# Substitutions in a minibinder against a MazG catalytic core protein

The starting design was a 79-residue minibinder with a long N-terminal loop followed by three helices. It was modelled against an actinomycete protein containing the putative catalytic core domain of the NTP pyrophosphohydrolase MazG. All structures and binding outcomes described here were computed, not measured.

Target sequence: MLNPDQWTTIRSLVAWLDRENGRSDAEITLRLLKITEEAGEAAAAWIGVQGQNPRKGVTHIHPDVQDELCDVILTAAVALASIVGNPQDVLDAKLRKVADRAAALEVGA

Starting design: SGDDDGGASPAVRPVNRAVAAPQMKIAKALVEKVKGDPESLREQIRVLKRLLREGDWNSTTRPVITELIAMLERELAKH

The two are predicted to dock like this:
């Protein structure tokens, strides 16, 4: 889970983005587009670790994948904080719901 | 994060297309939201042109933003 200090930092990043770019519908749209861009970068980095490009071979290392995954997490957190007033509570509630479902499935096994 | 690989492998090209498809759906949702309001259309076009020019976007995302601007301009022209 992201802790309260991390959420404070994410809100500061959102405030900085708002000062630089505004909060127009276009800007919010592009914050969402950034999430999918970073997901594509993570996939490309993983392909690069596996050496699946026959022309290039191994082009990436595991820290590259870690960086891109962190970018996915952070861009999603920024986008969430851009559209809701209490992003920590929203994410915490979602995590509890997912954890409860996973626990229920494990008991049935 | 990093730039798109201009010499993308056959394994990476399907990923790039898979990313662009949901980006286009998100872009079209903006067009639907503002298409009836010429003042909003003008504002979104102005903002997007600046954000495309000044932002750090990879080679998969740049065409999506360019097409979004074009879609908004086509809607504006109907007014």
């Amino acid at each position: 889970m992201l802790n309260p200090d991390q959420w404070t930092t994410i809100r500061s990043l959102v405030a900085w983005l708002d000062r630089e770019n505004g909060r127009s519908d276009a800007e919010i749209t592009l914050r969402l587009l950034k999430i999918t861009e970073e997901a594509g970068e993570a996939a490309a980095a993983w392909i690069g670790v596996q050496g699946q490009n026959p022309r290039k071979g191994v082009t990436h290392i595991h820290p590259d994948v870690q960086d891109e995954l962190c970018d996915v997490i952070l861009t999603a957190a920024v986008a969430l904080a851009s559209i809701v007033g209490n992003p920590q509570d929203v994410l915490d509630a979602k995590l509890r719901k997912v954890a409860d479902r996973a626990a229920a499935l494990e008991v049935g096994a | 994060s990093g730039d798109d690989d201009g010499g993308a492998s056959p394994a990476v090209r399907p990923v790039n297309r898979a990313v662009a498809a949901p980006q286009m759906k998100i872009a079209k949702a903006l067009v639907e939201k503002v298409k009836g309001d010429p003042e909003s259309l003008r504002e979104q076009i102005r903002v997007l042109k600046r954000l495309l020019r000044e932002g750090d976007w990879n080679s998969t995302t740049r065409p999506v933003i360019t097409e979004l601007i074009a879609m908004l301009e086509r809607e504006l022209a109907k007014h």

The binder's helices gathered around the target's Ala26, Thr29, Leu30 and Leu33, with the binder's Lys33 forming a salt bridge to target Asp25. The loop between helices 2 and 3 met target Lys34, Glu37 and Glu41. The N-terminal loop ran farther along the target, and its first residue reached target Glu38 and Glu68.

Each variant was compared with its parent, the best design up to that point.

## D3Q

The binder with D3Q was predicted to be comparable to the parent. Asp3, in the N-terminal loop, had only grazed target Glu41, and Gln3 made no lasting contact. Removing a negative charge near a glutamate might ease repulsion, but the residue was probably too loosely placed for that to matter. Elsewhere, the binder's Arg50 moved its hydrogen bond from the backbone of target Glu20 to that of Asn21.

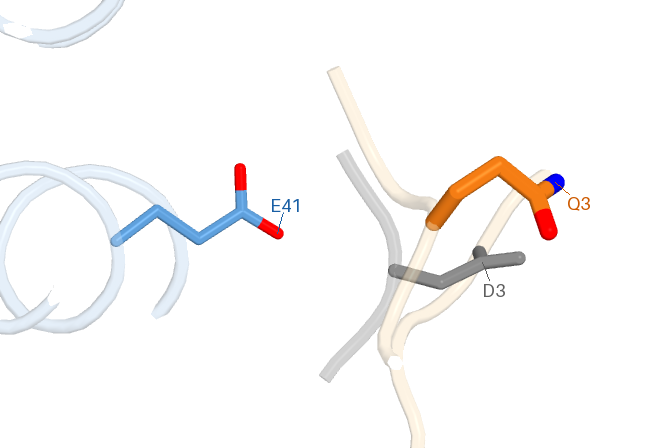
D3Q and target Glu41, with the old side chain in gray, the new one in orange and the target's residues in blue. The close-ups each come from a single predicted structure, whose polar contacts are dashed; the text counts only contacts that most of the models share.

## G2N

The G2N substitution seemed to do nothing for predicted binding. Gly2 had brushed target Glu41 and Glu68, while Asn2 brushed Lys34 and Glu37 instead. The added amide could form hydrogen bonds in principle, but it found no firm partner.

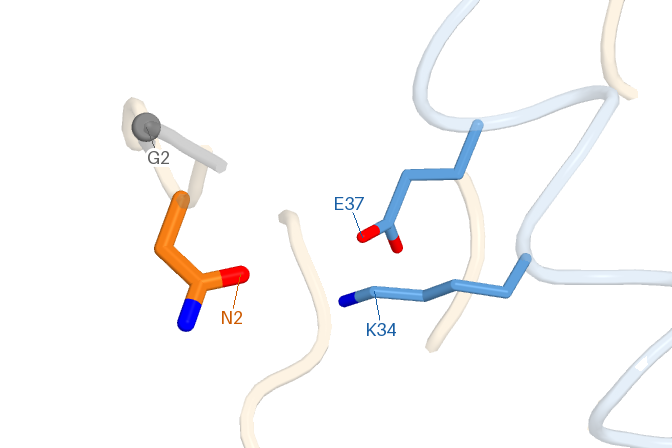
G2N with target Lys34 and Glu37.

## S1G

With S1G, the binder was expected to bind about as strongly as the parent. Ser1 had hydrogen-bonded to target Glu38 and Glu68 and rested against Asp71. Gly1 kept only a backbone hydrogen bond to Glu38, and the binder's Arg50 lost its bond to the target's Glu20 backbone. A hydroxyl suits carboxylate partners, but bonds at a mobile chain end may be worth little.

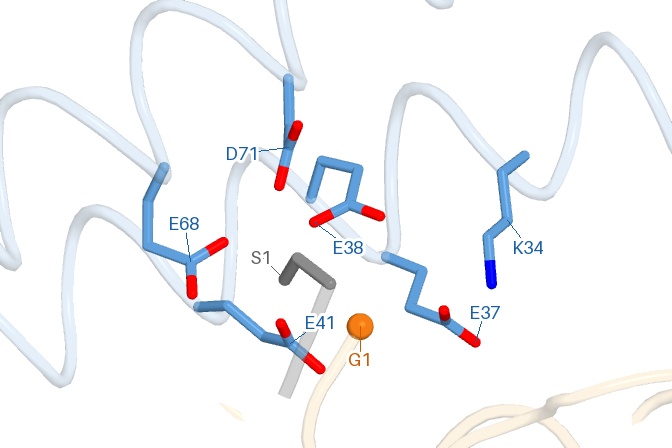
S1G with target residues including Glu38, Glu68 and Asp71.

## L51R

Taken on its own, L51R appeared to favor binding in the prediction. Leu51, in helix 2, had lain against target Asn21, Glu27 and Leu30. Arg51 kept the packing on Asn21 and Leu30 and formed a salt bridge with Glu27, while the neighboring binder residue Arg50 gained a hydrogen bond to Asn21.

Arginine probably suited this mixed surface because its aliphatic stem could cover the target's leucine while its charged tip paired with the glutamate. This variant became the parent.

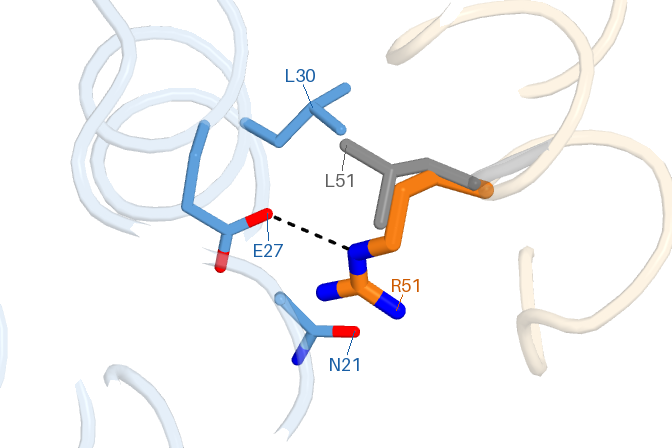
L51R with target Asn21, Glu27 and Leu30.

## A11R

The A11R variant was modelled as about as good a binder as the parent. Ala11, in the N-terminal loop, had been in faint contact with target Ile47 and Gln52, and Arg11 held no contact. The binder's Ser1 lost its hydrogen bond to target Glu68, and its Val12 came off target Ala44. With no partner, the added positive charge apparently offered nothing.

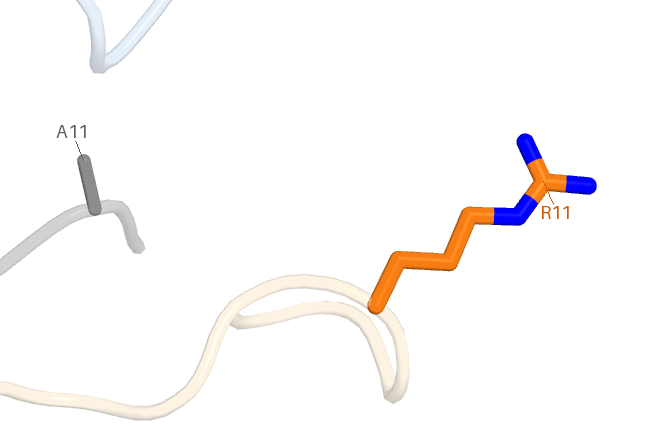
A11R, with the old binder laid onto the new pose and no target residue near enough to draw.

## D3Q

On this prediction, D3Q would make binding no different in the parent carrying L51R. Neither Asp3 nor Gln3 stayed in contact with the target, consistent with a position whose charge mattered little.

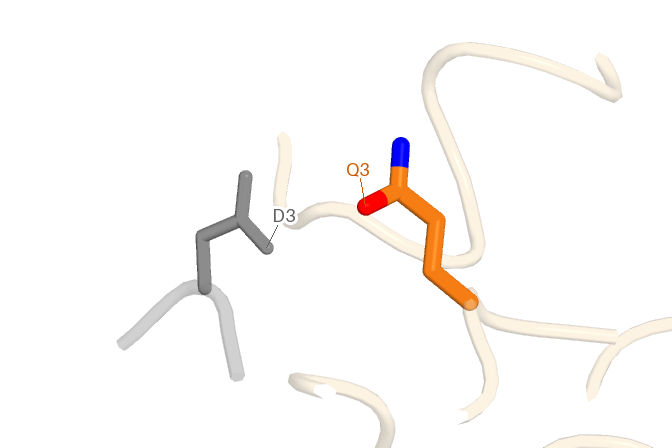
D3Q, with the old binder superposed on the new pose and no target residue within drawing range.

## S9P

The binder with S9P was computed to be on a par with the parent. Ser9 had touched target Asn53 in the starting design, but it had no stable contact in this parent, and neither did Pro9. Proline restricts a loop's backbone, which may be why the binder's Val12 and Val15 left target Ala44 and Ala43, respectively. Those losses carried no evident cost.

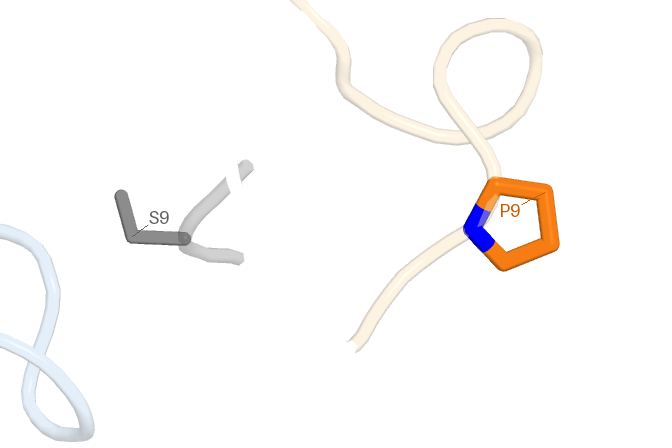
S9P, with the old binder overlaid on the new pose and no target residue close enough to show.

## R50Y

The R50Y substitution seemed to leave predicted binding unchanged. Arg50, in helix 2, had hydrogen-bonded to target Asn21 and to the backbone of Glu20, whereas Tyr50 only skimmed Asn21. The binder's Val12 also slipped off target Ala44. The bonds from Arg50 thus looked dispensable, perhaps because water competes well for polar groups at the edge of an interface.

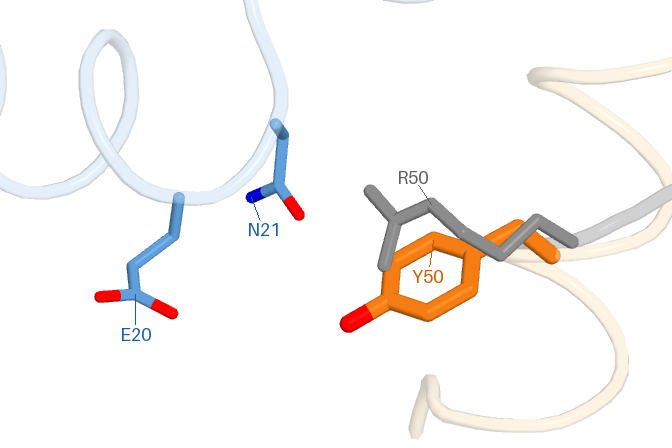
R50Y with target Glu20 and Asn21.

## Q44L

With Q44L, the binder was expected to bind more weakly than the parent. Gln44, in helix 2, had packed against target Ala26 and hydrogen-bonded to the backbone of Asp25 and Ala26. Leu44 kept only the packing. These target residues begin a helix, where backbone NH groups lack their usual partners, and a nonpolar side chain may have shielded them from water while offering nothing in return. The substitution was not kept.

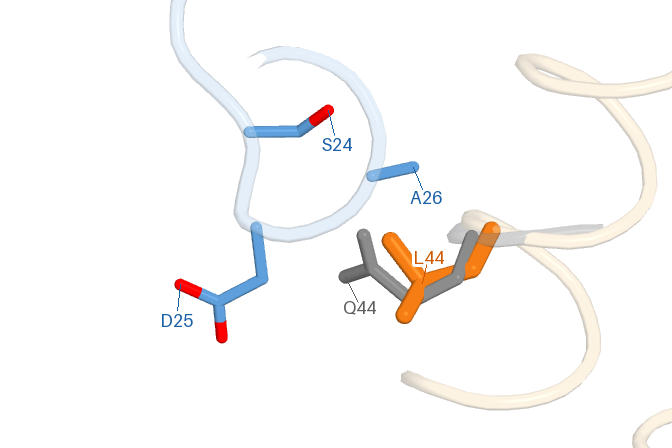
Q44L with target Ser24, Asp25 and Ala26.

## G2N

Taken on its own, G2N appeared neutral for predicted binding in the L51R parent too. Gly2 and Asn2 each made only glancing contact with target Glu41, so the added side chain again had little to act on.

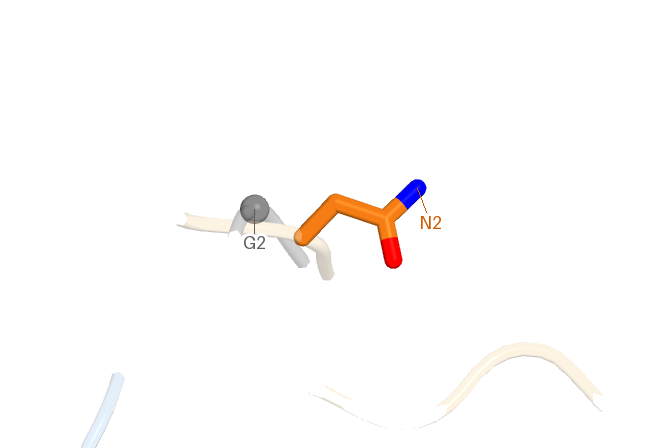
G2N, with no target residue near enough to draw.

## Q44D

The Q44D variant was modelled as roughly the parent's equal. Like leucine, Asp44 stayed against target Ala26 without the glutamine's hydrogen bonds to the Asp25 and Ala26 backbone. The binder's Ser1 also lost its bond to target Glu68, and its Val12 left target Ala44.

Since aspartate was tolerated, the missing hydrogen bonds alone could not explain the leucine result. Polarity may have been what counted, as a carboxylate is generally at home near the partially positive start of a helix.

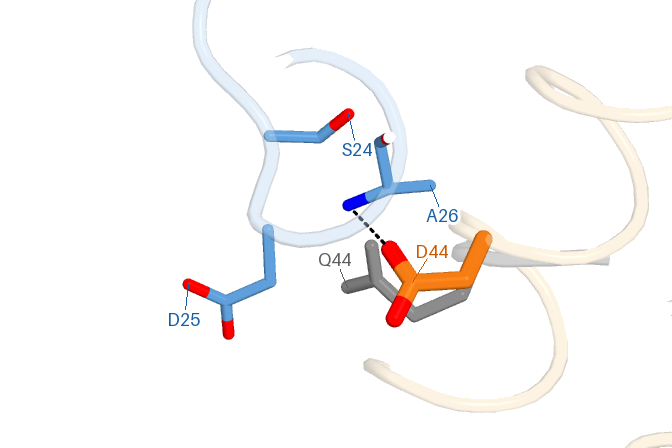
Q44D with target Ser24, Asp25 and Ala26.

## L30Y

On this prediction, L30Y would make binding far weaker. The binder's Leu30, in helix 1, had fitted against target Asp25, Ala26 and Thr29. Tyr30 retained Asp25 and Ala26 but lost Thr29. In addition, the binder's Lys33 no longer packed against target Asp25, and its Val47 came away from target Ala26. The larger, rigid ring probably did not fit and disturbed the packing from both helices 1 and 2. The parent kept its leucine.

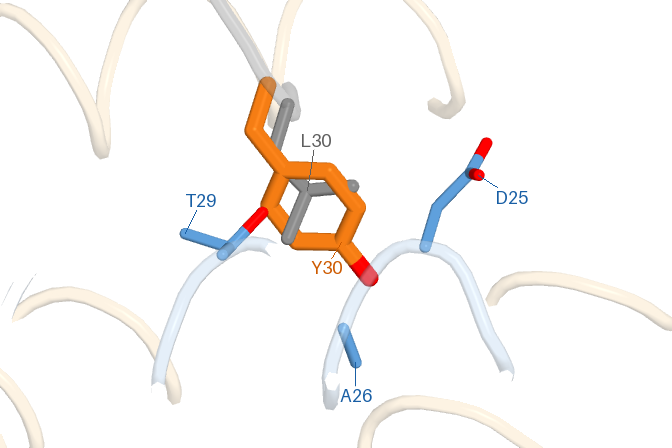
L30Y with target Asp25, Ala26 and Thr29.

## S1A

The binder with S1A was predicted to be comparable to the parent. Ser1 had hydrogen-bonded to target Glu38 and Glu68 and leaned on Glu41. Ala1, lacking the hydroxyl, only grazed those residues and Asp71. Together with S1G, this suggested that the serine's bonds added little.

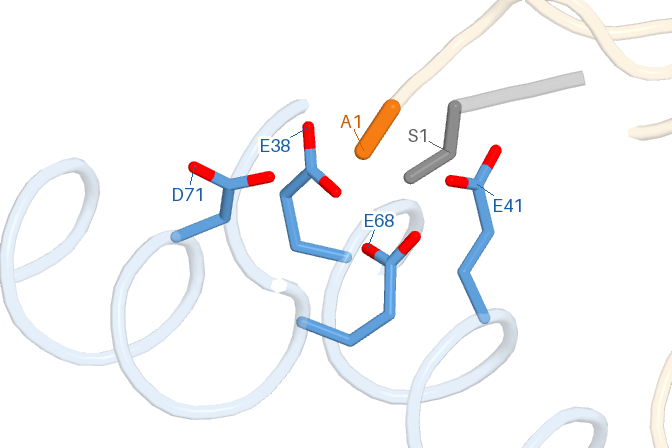
S1A with target Glu38, Glu41, Glu68 and Asp71.

## L68E

The L68E substitution seemed to hurt predicted binding. At binder position 68, in helix 3, leucine and glutamate alike made only marginal contact with target Thr29. The visible change was indirect, as the binder's Leu30 lost its packing on that threonine. Leu68 may have supported the hydrophobic residues behind the interface, a role a charged side chain would fill poorly. The substitution was dropped.

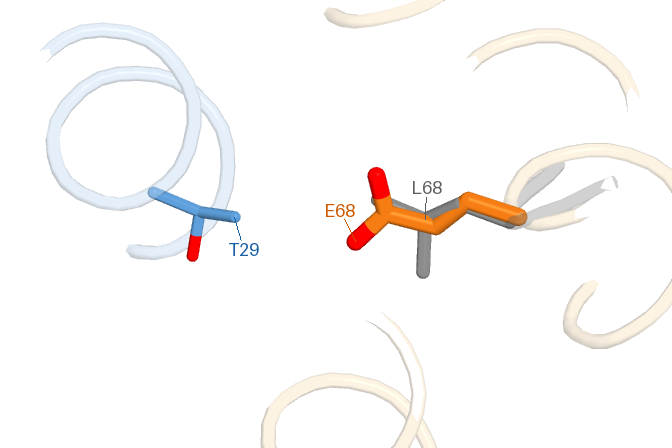
L68E with target Thr29.

## Q23E

With Q23E, the binder was expected to bind more strongly than the parent. Gln23, in helix 1, had packed against target Leu33 and Thr36 and hydrogen-bonded to the Leu33 backbone. Glu23 kept the packing but lost the bond, as expected of a carboxylate, which has no hydrogen to donate. The binder's Val64 gained contact with target Leu33, while its Val12 left target Ala44 and its Val15 left Gly40 and Ala43.

Fuller burial of target Leu33 may have contributed, but the contacts did not clearly explain the gain, and no salt bridge appeared. This variant became the parent, carrying L51R+Q23E.

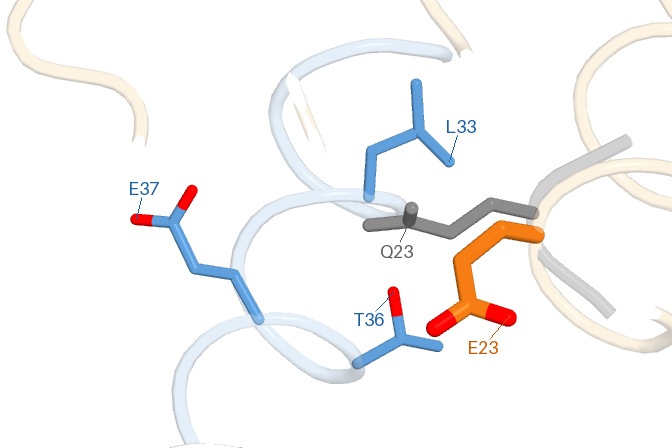
Q23E with target Leu33, Thr36 and Glu37.

## D3Q

Taken on its own, D3Q appeared to have no effect on the predicted binding of the L51R+Q23E parent. Position 3 again lacked a persistent contact with the target, whether it held the acid or the amide.

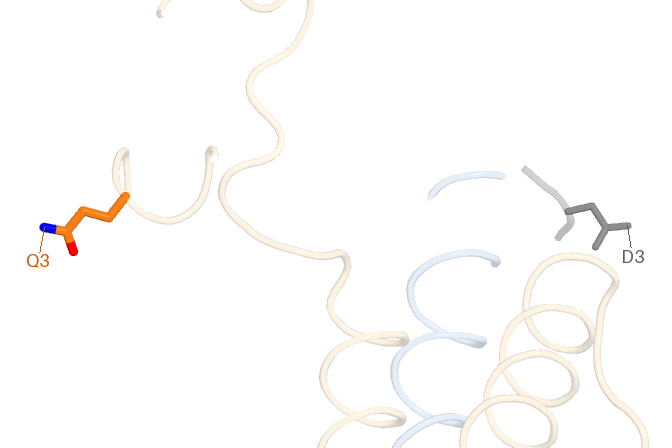
D3Q, with the old binder laid onto the new pose and no target residue close enough to show.

## N58Q

The N58Q variant was modelled as a worse binder than the parent. Asn58, in the loop between helices 2 and 3, had packed against target Glu37 and bonded to it through its own backbone, and had also hydrogen-bonded to Glu41. Gln58 kept the Glu37 interactions but merely rested against Glu41. The binder's Trp57 lost contact with target Lys34, and its Ser1 with Glu41. The extra methylene probably carried the amide out of bonding position and unsettled the loop. Asn58 was retained.

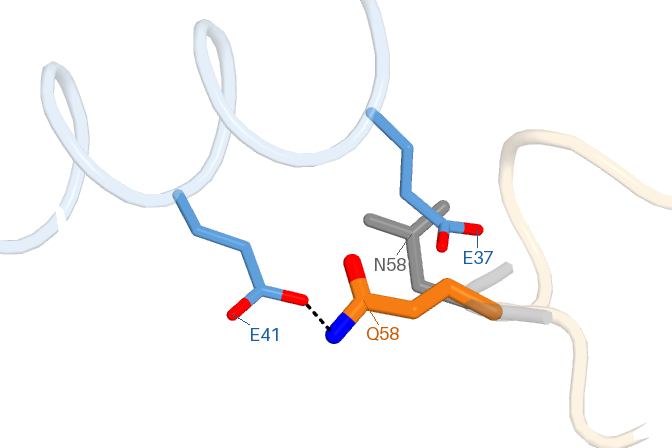
N58Q with target Glu37 and Glu41.

## S9P

On this prediction, S9P would make binding no different in the L51R+Q23E parent. Neither Ser9 nor Pro9 engaged the target steadily, and the binder's Ser1 came off target Glu41. Stiffening a detached stretch of loop apparently achieved little.

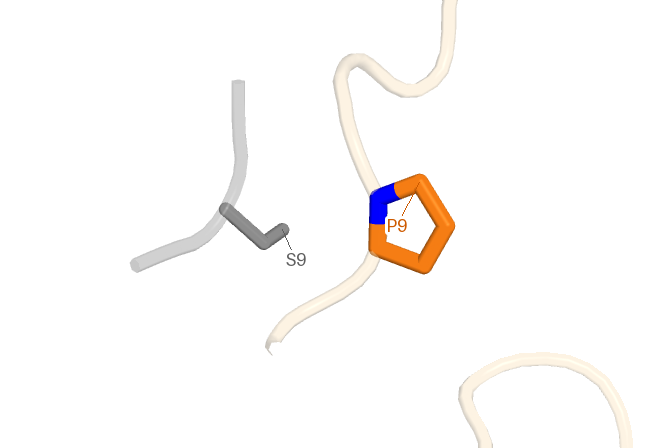
S9P, with the old binder superposed on the new pose and no target residue near enough to draw.

## A11R

The binder with A11R was again computed to be comparable to its parent, now L51R+Q23E. Ala11 had no lasting contact with the target, and arginine's longer reach did not create one.

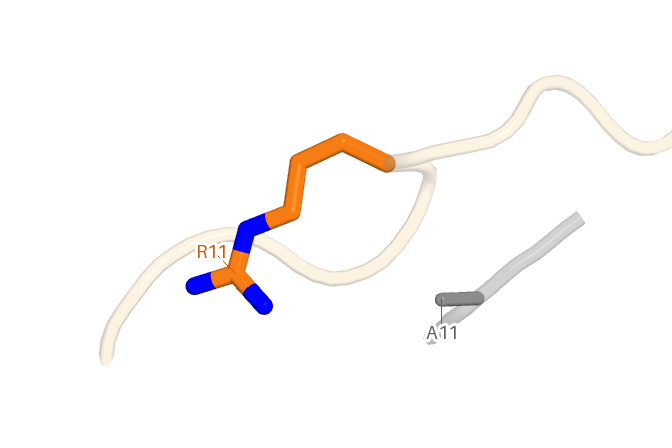
A11R, with the old binder overlaid on the new pose and no target residue within drawing range.

## The resulting design

The best design overall carried L51R+Q23E. It was predicted to bind far better than the starting design, and its interface was modelled with confidence.

Final design: SGDDDGGASPAVRPVNRAVAAPEMKIAKALVEKVKGDPESLREQIRVLKRRLREGDWNSTTRPVITELIAMLERELAKH

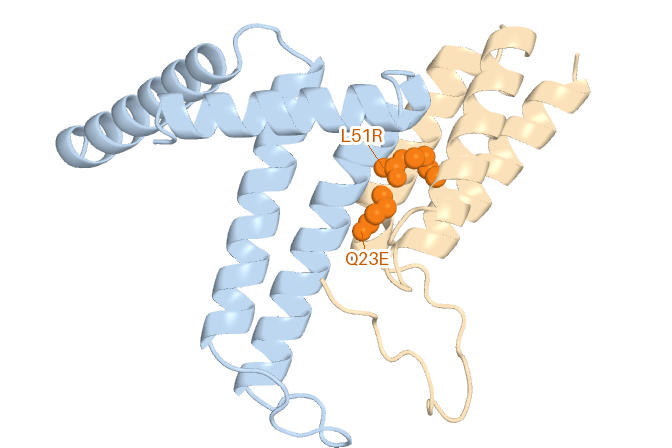
The whole final complex, with the target in pale blue, the binder in pale orange and the side chains that differ from the start as orange spheres.

## What the target wants from a binder

The predictions favored close hydrophobic packing on the target helix bearing Ala26, Thr29, Leu30 and Leu33. Leucine suited binder position 30, where tyrosine was very costly, and position 68, where glutamate was harmful despite little direct contact. The binder's Ile26, Val47, Leu48, Trp57, Val64 and Ile65 completed this surface, although they were not varied.

Around that patch, the predictions favored well-matched polar side chains on the binder. Arginine was preferred to leucine at 51, where it paired with target Glu27. Glutamate was preferred to glutamine at 23, beside target Leu33 and Thr36, for reasons that remained unclear. Position 44 accepted glutamine or aspartate at the start of the target helix, and position 58 did better with asparagine than glutamine against target Glu37 and Glu41.

Substitutions at binder positions 1, 2, 3, 9, 11 and 50 made little predicted difference, even when they removed hydrogen bonds. The changes the predictions argued against were a bulky ring at 30, a negative charge at 68, a nonpolar side chain at 44 and a longer amide at 58.